Substitutions in a minibinder against a Parabacteroides transposase/invertase

A phenylalanine on a target helix, with an arginine one turn away, marked the centre of this site on a Parabacteroides transposase/invertase (TIGR01784 family, possibly a single domain). The structures and all effects on binding came from a model's predictions, not from measurement.

Target: MANLSKDERILYDEALKRYRDYKNTIDYAEEKGVEKGIKIGKEKGKTEEQRLIAANFKKRGVNTEMIAQCTGLSIEEIDNL

Starting 64-residue binder: SLSEEEVLIILLRKFAKATNGEVTEDDADEILEIARETDDDDFAELARSLRRYAKRVLKARKAQ

Computed backbone of the complex, before any changes:
């Protein structure tokens, strides 16, 4: 699908440019995560599906703190995956 | 072309969006395209699992 491929290329290039300049994409998630972490801790249970995905990111070498900021899982929970 | 590290950052951000209930249909489509473009089977499975999660979140929002 040529139009979809072209549109996706444009989206990837723009997103990548912004994330390269902010090698700390996690800093944005961290800022949002502090505010949302309080809410999420009260309202949202952790799912087995979230844990499986987090484990896969961990397997690829993604830092535990980055995963914690994205998911609201504690560092101890991620260490046990 | 994008490096694996760059694609991991994109996927990680989409994971955060899905966890926060902010993921979109466009996000899910982008994850699927990433899964199709890689030769790394484990990486493709990561992307596919994330897409399934994103689609589940989207379905839950539509049911509200």
């Amino acid at each position: 699908m040529a139009n979809l491929s072209k549109d996706e290329r444009i989206l990837y290039d723009e997103a990548l440019k912004r994330y390269r300049d902010y090698k700390n994409t996690i800093d944005y998630a961290e800022e949002k995560g502090v505010e949302k972490g309080i809410k999420i801790g009260k309202e949202k249970g952790k799912t087995e599906e979230q844990r499986l995905i987090a484990a896969n990111f961990k397997k690829r070498g993604v830092n535990t703190e980055m995963i914690a900021q994205c998911t609201g899982l504690s560092i101890e929970e991620i260490d046990n995956l | 072309s994008l490096s694996e590290e760059e694609v991991l950052i994109i996927l990680l951000r989409k994971f955060a969006k899905a966890t926060n209930g902010e993921v979109t249909e466009d996000d899910a489509d982008e994850i699927l395209e990433i899964a199709r473009e890689t030769d790394d089977d484990d990486f493709a499975e990561l992307a596919r699992s994330l897409r399934r999660y994103a689609k589940r979140v989207l379905k839950a929002r539509k049911a509200q």

The binder's first helix laid Leu8, Leu11, Leu12 and Phe15 against target Phe57, and its third helix added Leu46. Binder Glu4 and Asp40 formed salt bridges with target Arg60. Each mutant was built on the best design so far, the reference, and replaced it only where stated.

1. Binder Thr19 to Ile, in the first helix, was a predicted improvement. Threonine had hydrogen-bonded to target Gln50 and rested against Thr71; isoleucine made nonpolar contact with both, and the binder repositioned. Extra hydrophobic surface seemed worth more here than the hydrogen bond. This mutant became the reference.

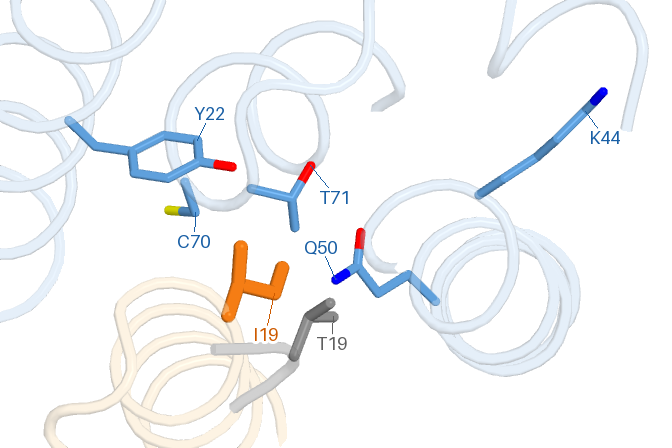
Thr19 to Ile near target Gln50 and Thr71, with the old side chain gray, the new one orange and target residues blue. Throughout, dashed lines are the polar contacts of just the one model drawn; the text counts only contacts that most of the models share.

2. With binder Glu5 to Met and Ala16 to Gln, the modelled interface bound better. Met5 grazed target Gly61, where glutamate had made no lasting contact, and Gln16 kept alanine's contact with Cys70. The binder moved again, and neither substitution could be credited alone. Both were carried into the new reference.

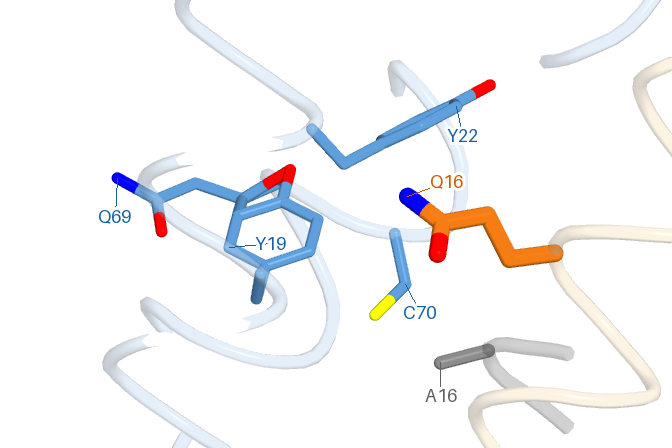
Ala16 to Gln near target Tyr22, Gln69 and Cys70.

3. Once binder Leu2 to Asn and Leu12 to Phe were introduced, the predicted interaction weakened. Asn2 still met target Leu11. Phe12 kept leucine's partners, Phe57, Met66 and Cys70, and added Val62 and Ile67, while binder Phe15 and Ile19 reached Cys70. The ring may have forced the accompanying shift in position, though Asn2 could share the blame.

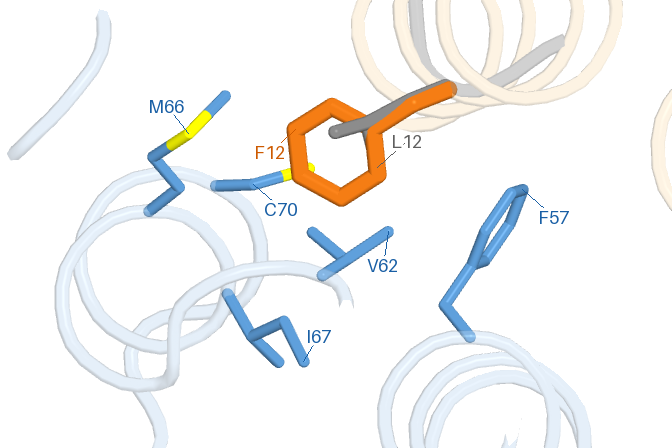
Leu12 to Phe among target Phe57, Met66 and Cys70, with the old binder superposed on the new pose.

4. Per the model, binder Phe15 to Ser with Gln16 to Lys probably lowered affinity sharply. The binder could no longer be placed reliably. Gln16 had touched only target Cys70, whereas Phe15 had lain among Gln50, Ile53, Ala54, Phe57 and Thr71. A small, polar serine would leave that largely hydrophobic pocket unfilled, making it the likelier cause.

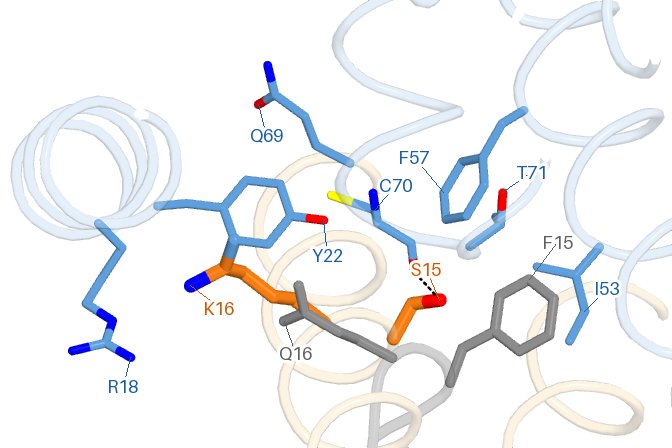
Phe15 to Ser and Gln16 to Lys near target Ile53, Phe57 and Cys70.

5. Against the reference, binder Leu8 to Tyr was predicted to be much weaker. Tyrosine kept leucine's contacts with target Phe57, Arg60 and Val62 and added a hydrogen bond to Arg60. However, the binder shifted and its Phe43 lost Arg60, suggesting that the ring was too bulky here.

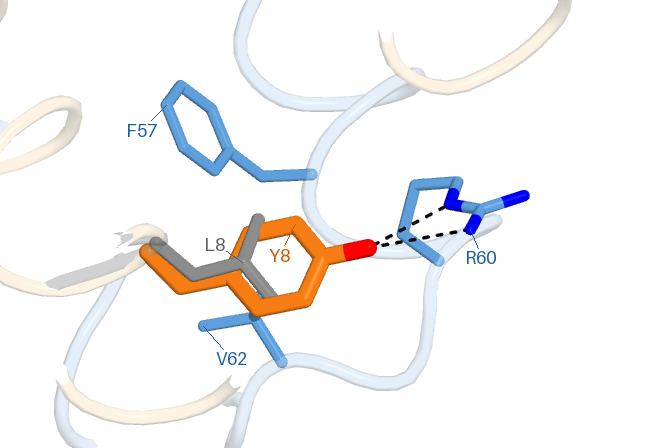
Leu8 to Tyr beside target Phe57, Arg60 and Val62, with the old binder superposed on the new pose.

6. Binder Gln16 to Lys with Phe43 to Ile came out as a neutral change in the prediction. Lysine still lay against target Cys70. Ile43, in the third helix, only brushed Arg60, but binder Asp42 moved into contact with it, perhaps compensating. The tolerance of Lys16 here pointed further to Ser15 as the problem in mutant 4.

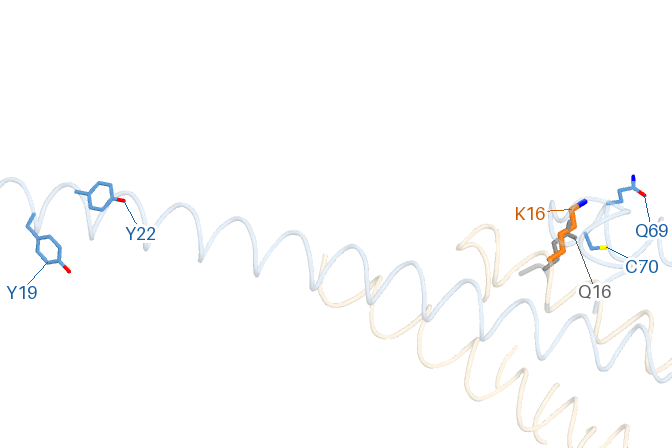
Gln16 to Lys near target Tyr22, Gln69 and Cys70.

7. For binder Arg13 to Pro, the computed interface bound worse. Arginine had just reached target Tyr22, whereas proline met target Leu11; binder Met5 also settled against Gly61, and Leu50 against Ile53. These gains did not explain the result. Proline lacks a backbone amide hydrogen and may have strained the first helix.

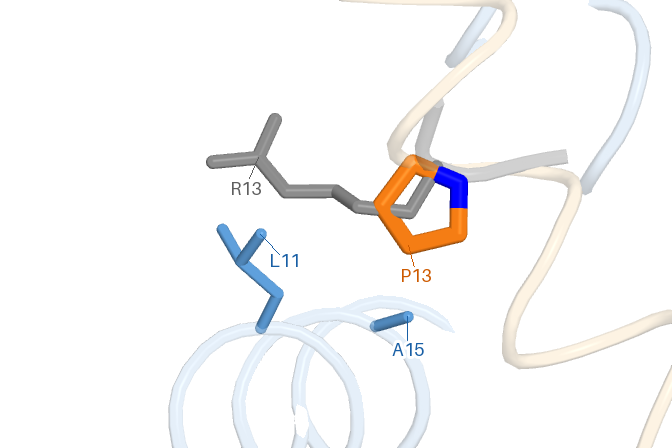
Arg13 to Pro near target Leu11 and Ala15, with the old binder superposed on the new pose.

8. When binder Leu2 to Lys and Leu12 to Gln went in, the predicted interaction weakened greatly, leaving no trustworthy arrangement of the complex. Leu2 had touched target Leu11, and Leu12 had sat among Phe57, Met66 and Cys70. Burying a polar amide there would be costly, although both substitutions removed hydrophobic contact.

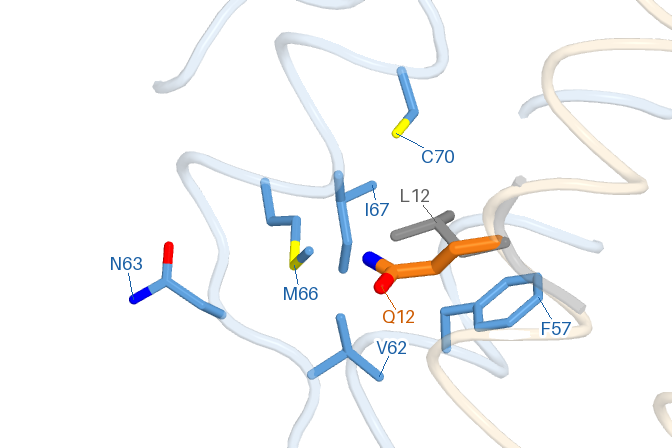
Leu12 to Gln near target Phe57, Met66 and Cys70, with the mutant superposed on the reference pose.

9. According to the model, binder Leu8 to Asn probably reduced affinity. Asparagine hydrogen-bonded to target Arg60 and kept Val62, but lost Phe57. As with tyrosine, a bond to Arg60 apparently could not replace the fit of leucine.

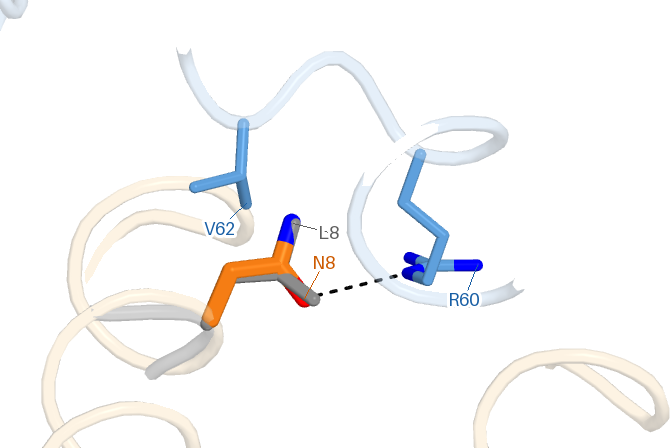
Leu8 to Asn beside target Arg60 and Val62, with the old binder superposed on the new pose.

10. Compared with the reference, binder Leu8 to Asp with Phe15 to Val was far weaker in the prediction, and its placement was uncertain. Both original residues had contacted target Phe57. Aspartate might have paired with Arg60, but it brought charge to a greasy surface, while valine was probably too small for the Phe15 pocket. Their effects could not be separated.

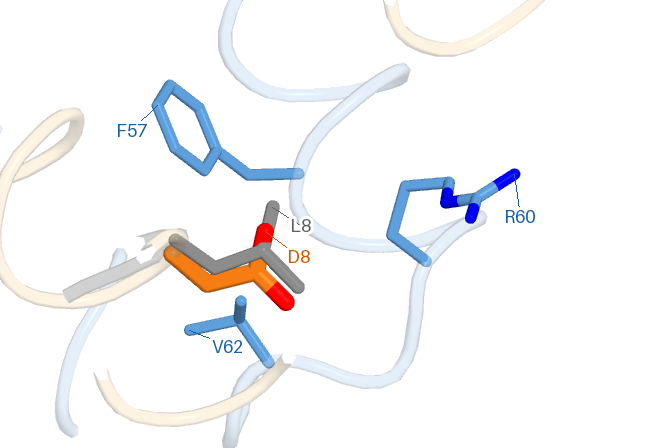
Leu8 to Asp near target Phe57, Arg60 and Val62, with the mutant superposed on the reference pose.

11. Binder Gln16 to Phe was a large predicted setback. The ring kept target Cys70 and added Tyr22, but binder Arg13 now lay close to target Arg18. That repulsion may have contributed, and the ring may have been too rigid and bulky where alanine, glutamine and lysine had been accommodated.

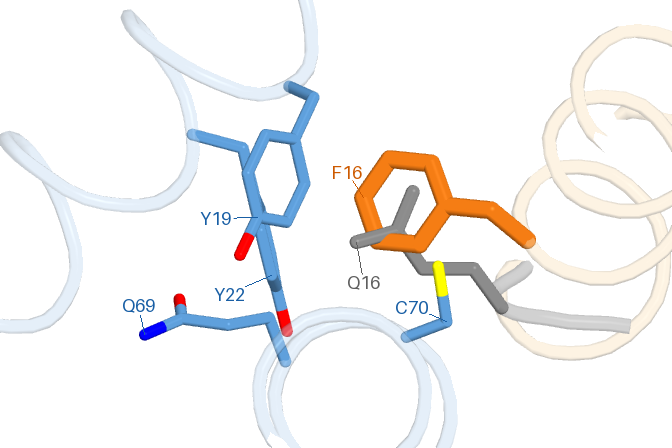
Gln16 to Phe near target Tyr22, Gln69 and Cys70.

12. With binder Phe15 to Lys, the modelled interface bound far worse, and no dependable complex emerged. This substitution isolated position 15. Lysine removed the ring from among target Ile53, Ala54 and Phe57 and would have put a charge in its place, supporting the view that Phe15 was an anchor.

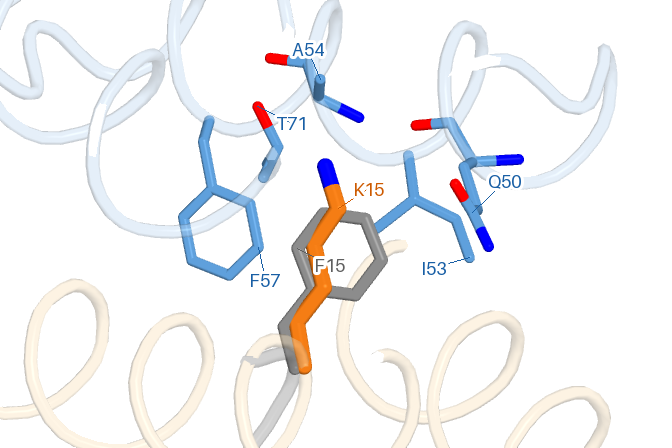
Phe15 to Lys near target Ile53, Ala54 and Phe57, with the mutant superposed on the reference pose.

13. After binder Asn20 to Trp, the predicted interaction persisted essentially unaltered. Neither side chain engaged the target consistently, so the large indole presumably had nothing to gain or disturb.

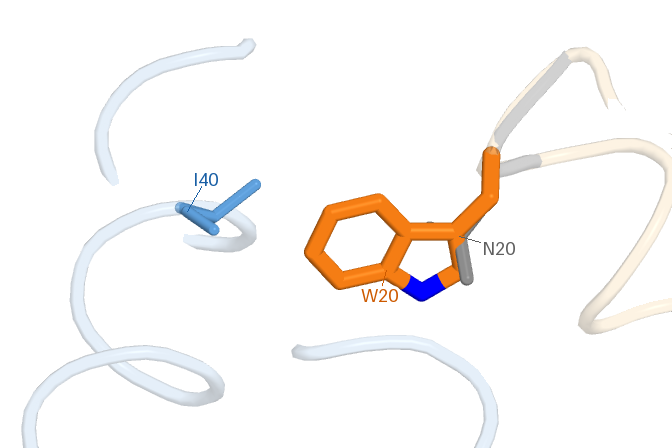
Asn20 to Trp with target Ile40, the old binder superposed on the new pose.

14. In the model, binder Leu12 to Ala with Leu46 to Val probably cut affinity severely, and the docking became ambiguous. Leu12 had met target Phe57, Met66 and Cys70, while Leu46 had met Asn56 and Phe57 from the third helix. Shortening both likely left gaps around Phe57, though their shares were unknown.

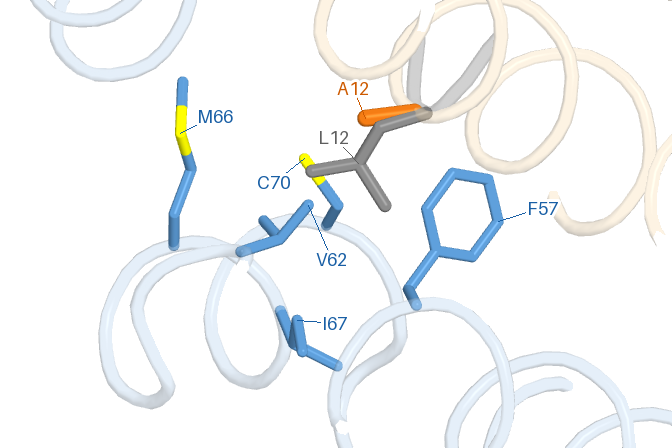
Leu12 to Ala near target Phe57, Met66 and Cys70, with the mutant superposed on the reference pose.

15. Relative to the reference, binder Glu4 to Tyr with Leu12 to Arg was computed to be much weaker, with no convincing binding mode. Tyrosine could not keep the salt bridge to target Arg60, and arginine brought charge into the hydrophobic patch around Phe57 and Met66. Either could have been responsible.

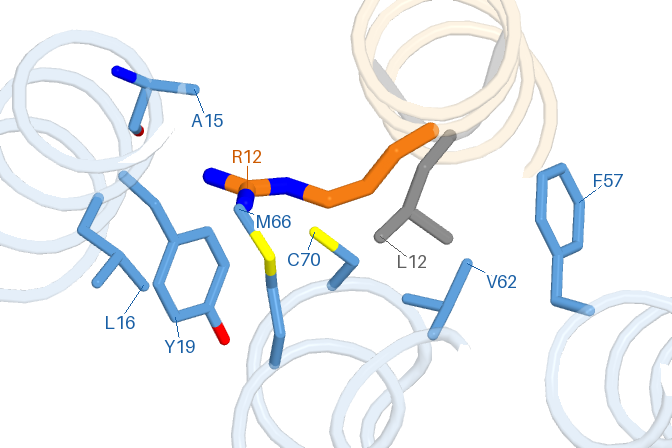
Leu12 to Arg near target Phe57, Met66 and Cys70, with the mutant superposed on the reference pose.

16. Binder Glu6 to Gln with Ile19 to Thr amounted to a major predicted setback. Gln6 kept target Leu11, added Tyr12 and hydrogen-bonded to the backbone of Glu8. Thr19 touched Thr71, as isoleucine had, but binder Tyr53 lost its hydrogen bond to Gln50. The result agreed with the preference for isoleucine in mutant 1, without clearing Gln6.

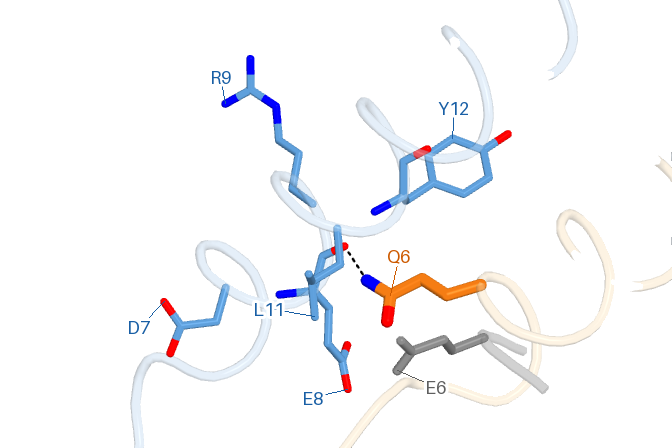
Glu6 to Gln near target Glu8, Leu11 and Tyr12.

17. For binder Phe15 to Met with Leu46 to Ile, the interface was predicted to bind far worse, and the model could not position the binder with confidence. Both original residues had contacted target Phe57, and both replacements were still hydrophobic. Shape therefore seemed to matter, whether the flat ring at 15, the branching at 46, or both.

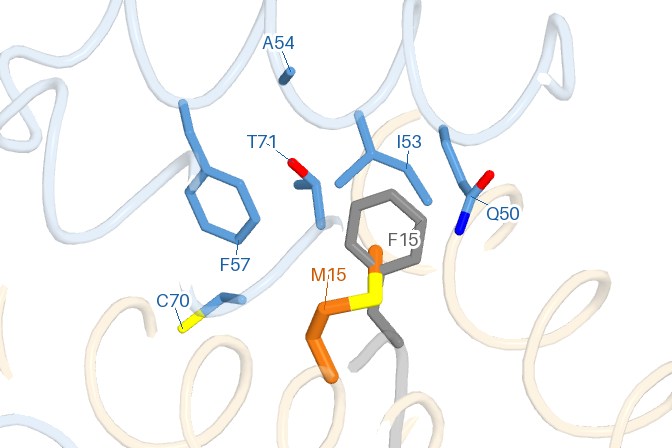
Phe15 to Met among target Ile53, Ala54, Phe57 and Thr71.

18. On introducing binder Arg13 to Trp and Leu46 to Gln, the computed interaction weakened. Trp13 lay against target Arg18, replacing a glancing contact with Tyr22. Gln46 kept Asn56 and hydrogen-bonded to Arg60 but left Phe57. That trade resembled Leu8 to Asn, although tryptophan may also have contributed.

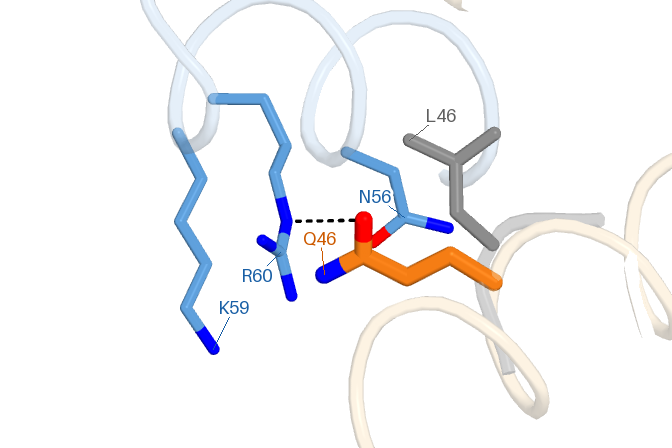
Leu46 to Gln near target Asn56, Lys59 and Arg60, with the old binder superposed on the new pose.

19. By the model's estimate, binder Ser3 to Val with Asn20 to Thr probably lowered affinity. Neither position held a persistent contact with the target before or after, so the contacts offered no explanation.

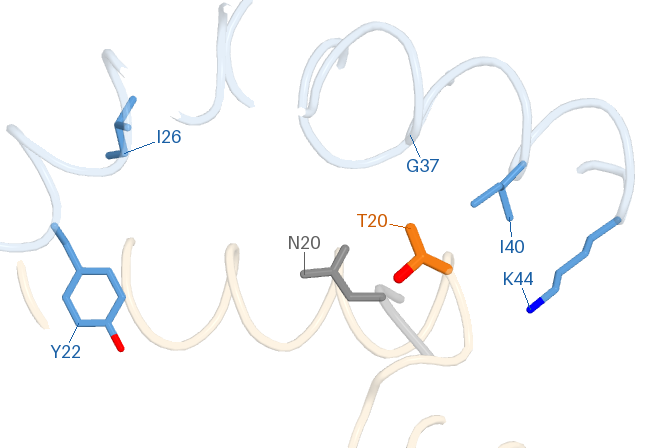
Asn20 to Thr with target Tyr22, Ile40 and Lys44.

The best design was mutant 2, carrying Glu5 to Met, Ala16 to Gln and Thr19 to Ile. Its interface was confidently modelled, and it was predicted to bind far better than the starting binder.

Final sequence: SLSEMEVLIILLRKFQKAINGEVTEDDADEILEIARETDDDDFAELARSLRRYAKRVLKARKAQ

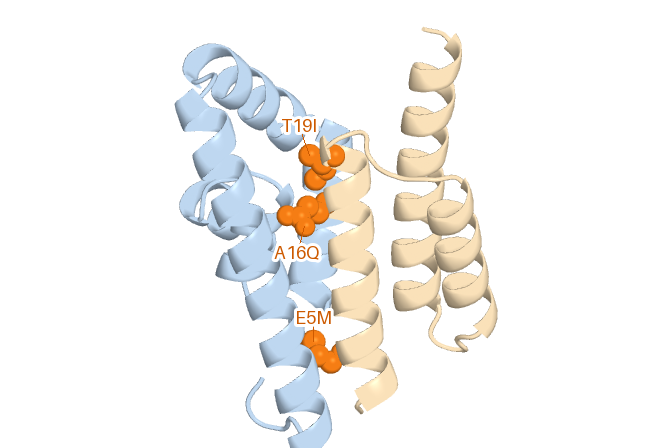
The final complex, with the target pale blue, the binder pale orange and the side chains that differ from the start as orange spheres.

The predictions favored a closely fitted hydrophobic cover for target Phe57. On the binder, that meant phenylalanine at 15 and leucine at 8, with leucines at 12 and 46 supported only by paired substitutions. Isoleucine was preferred to threonine at 19, beside target Thr71, and glutamine or lysine suited 16, beside Cys70. Around this core, the best design kept binder Glu4 and Asp40 paired with target Arg60, binder Arg56 with Glu49, and binder Tyr53 hydrogen-bonded to Gln50, though none was tested alone.

The predictions disfavored polar, charged or shortened side chains in the core, aromatic rings at 8, 16 and possibly 12, and proline at 13. Extra contacts were a poor guide: every mutant that gained a hydrogen bond to target Arg60 at the expense of a leucine was predicted to bind worse.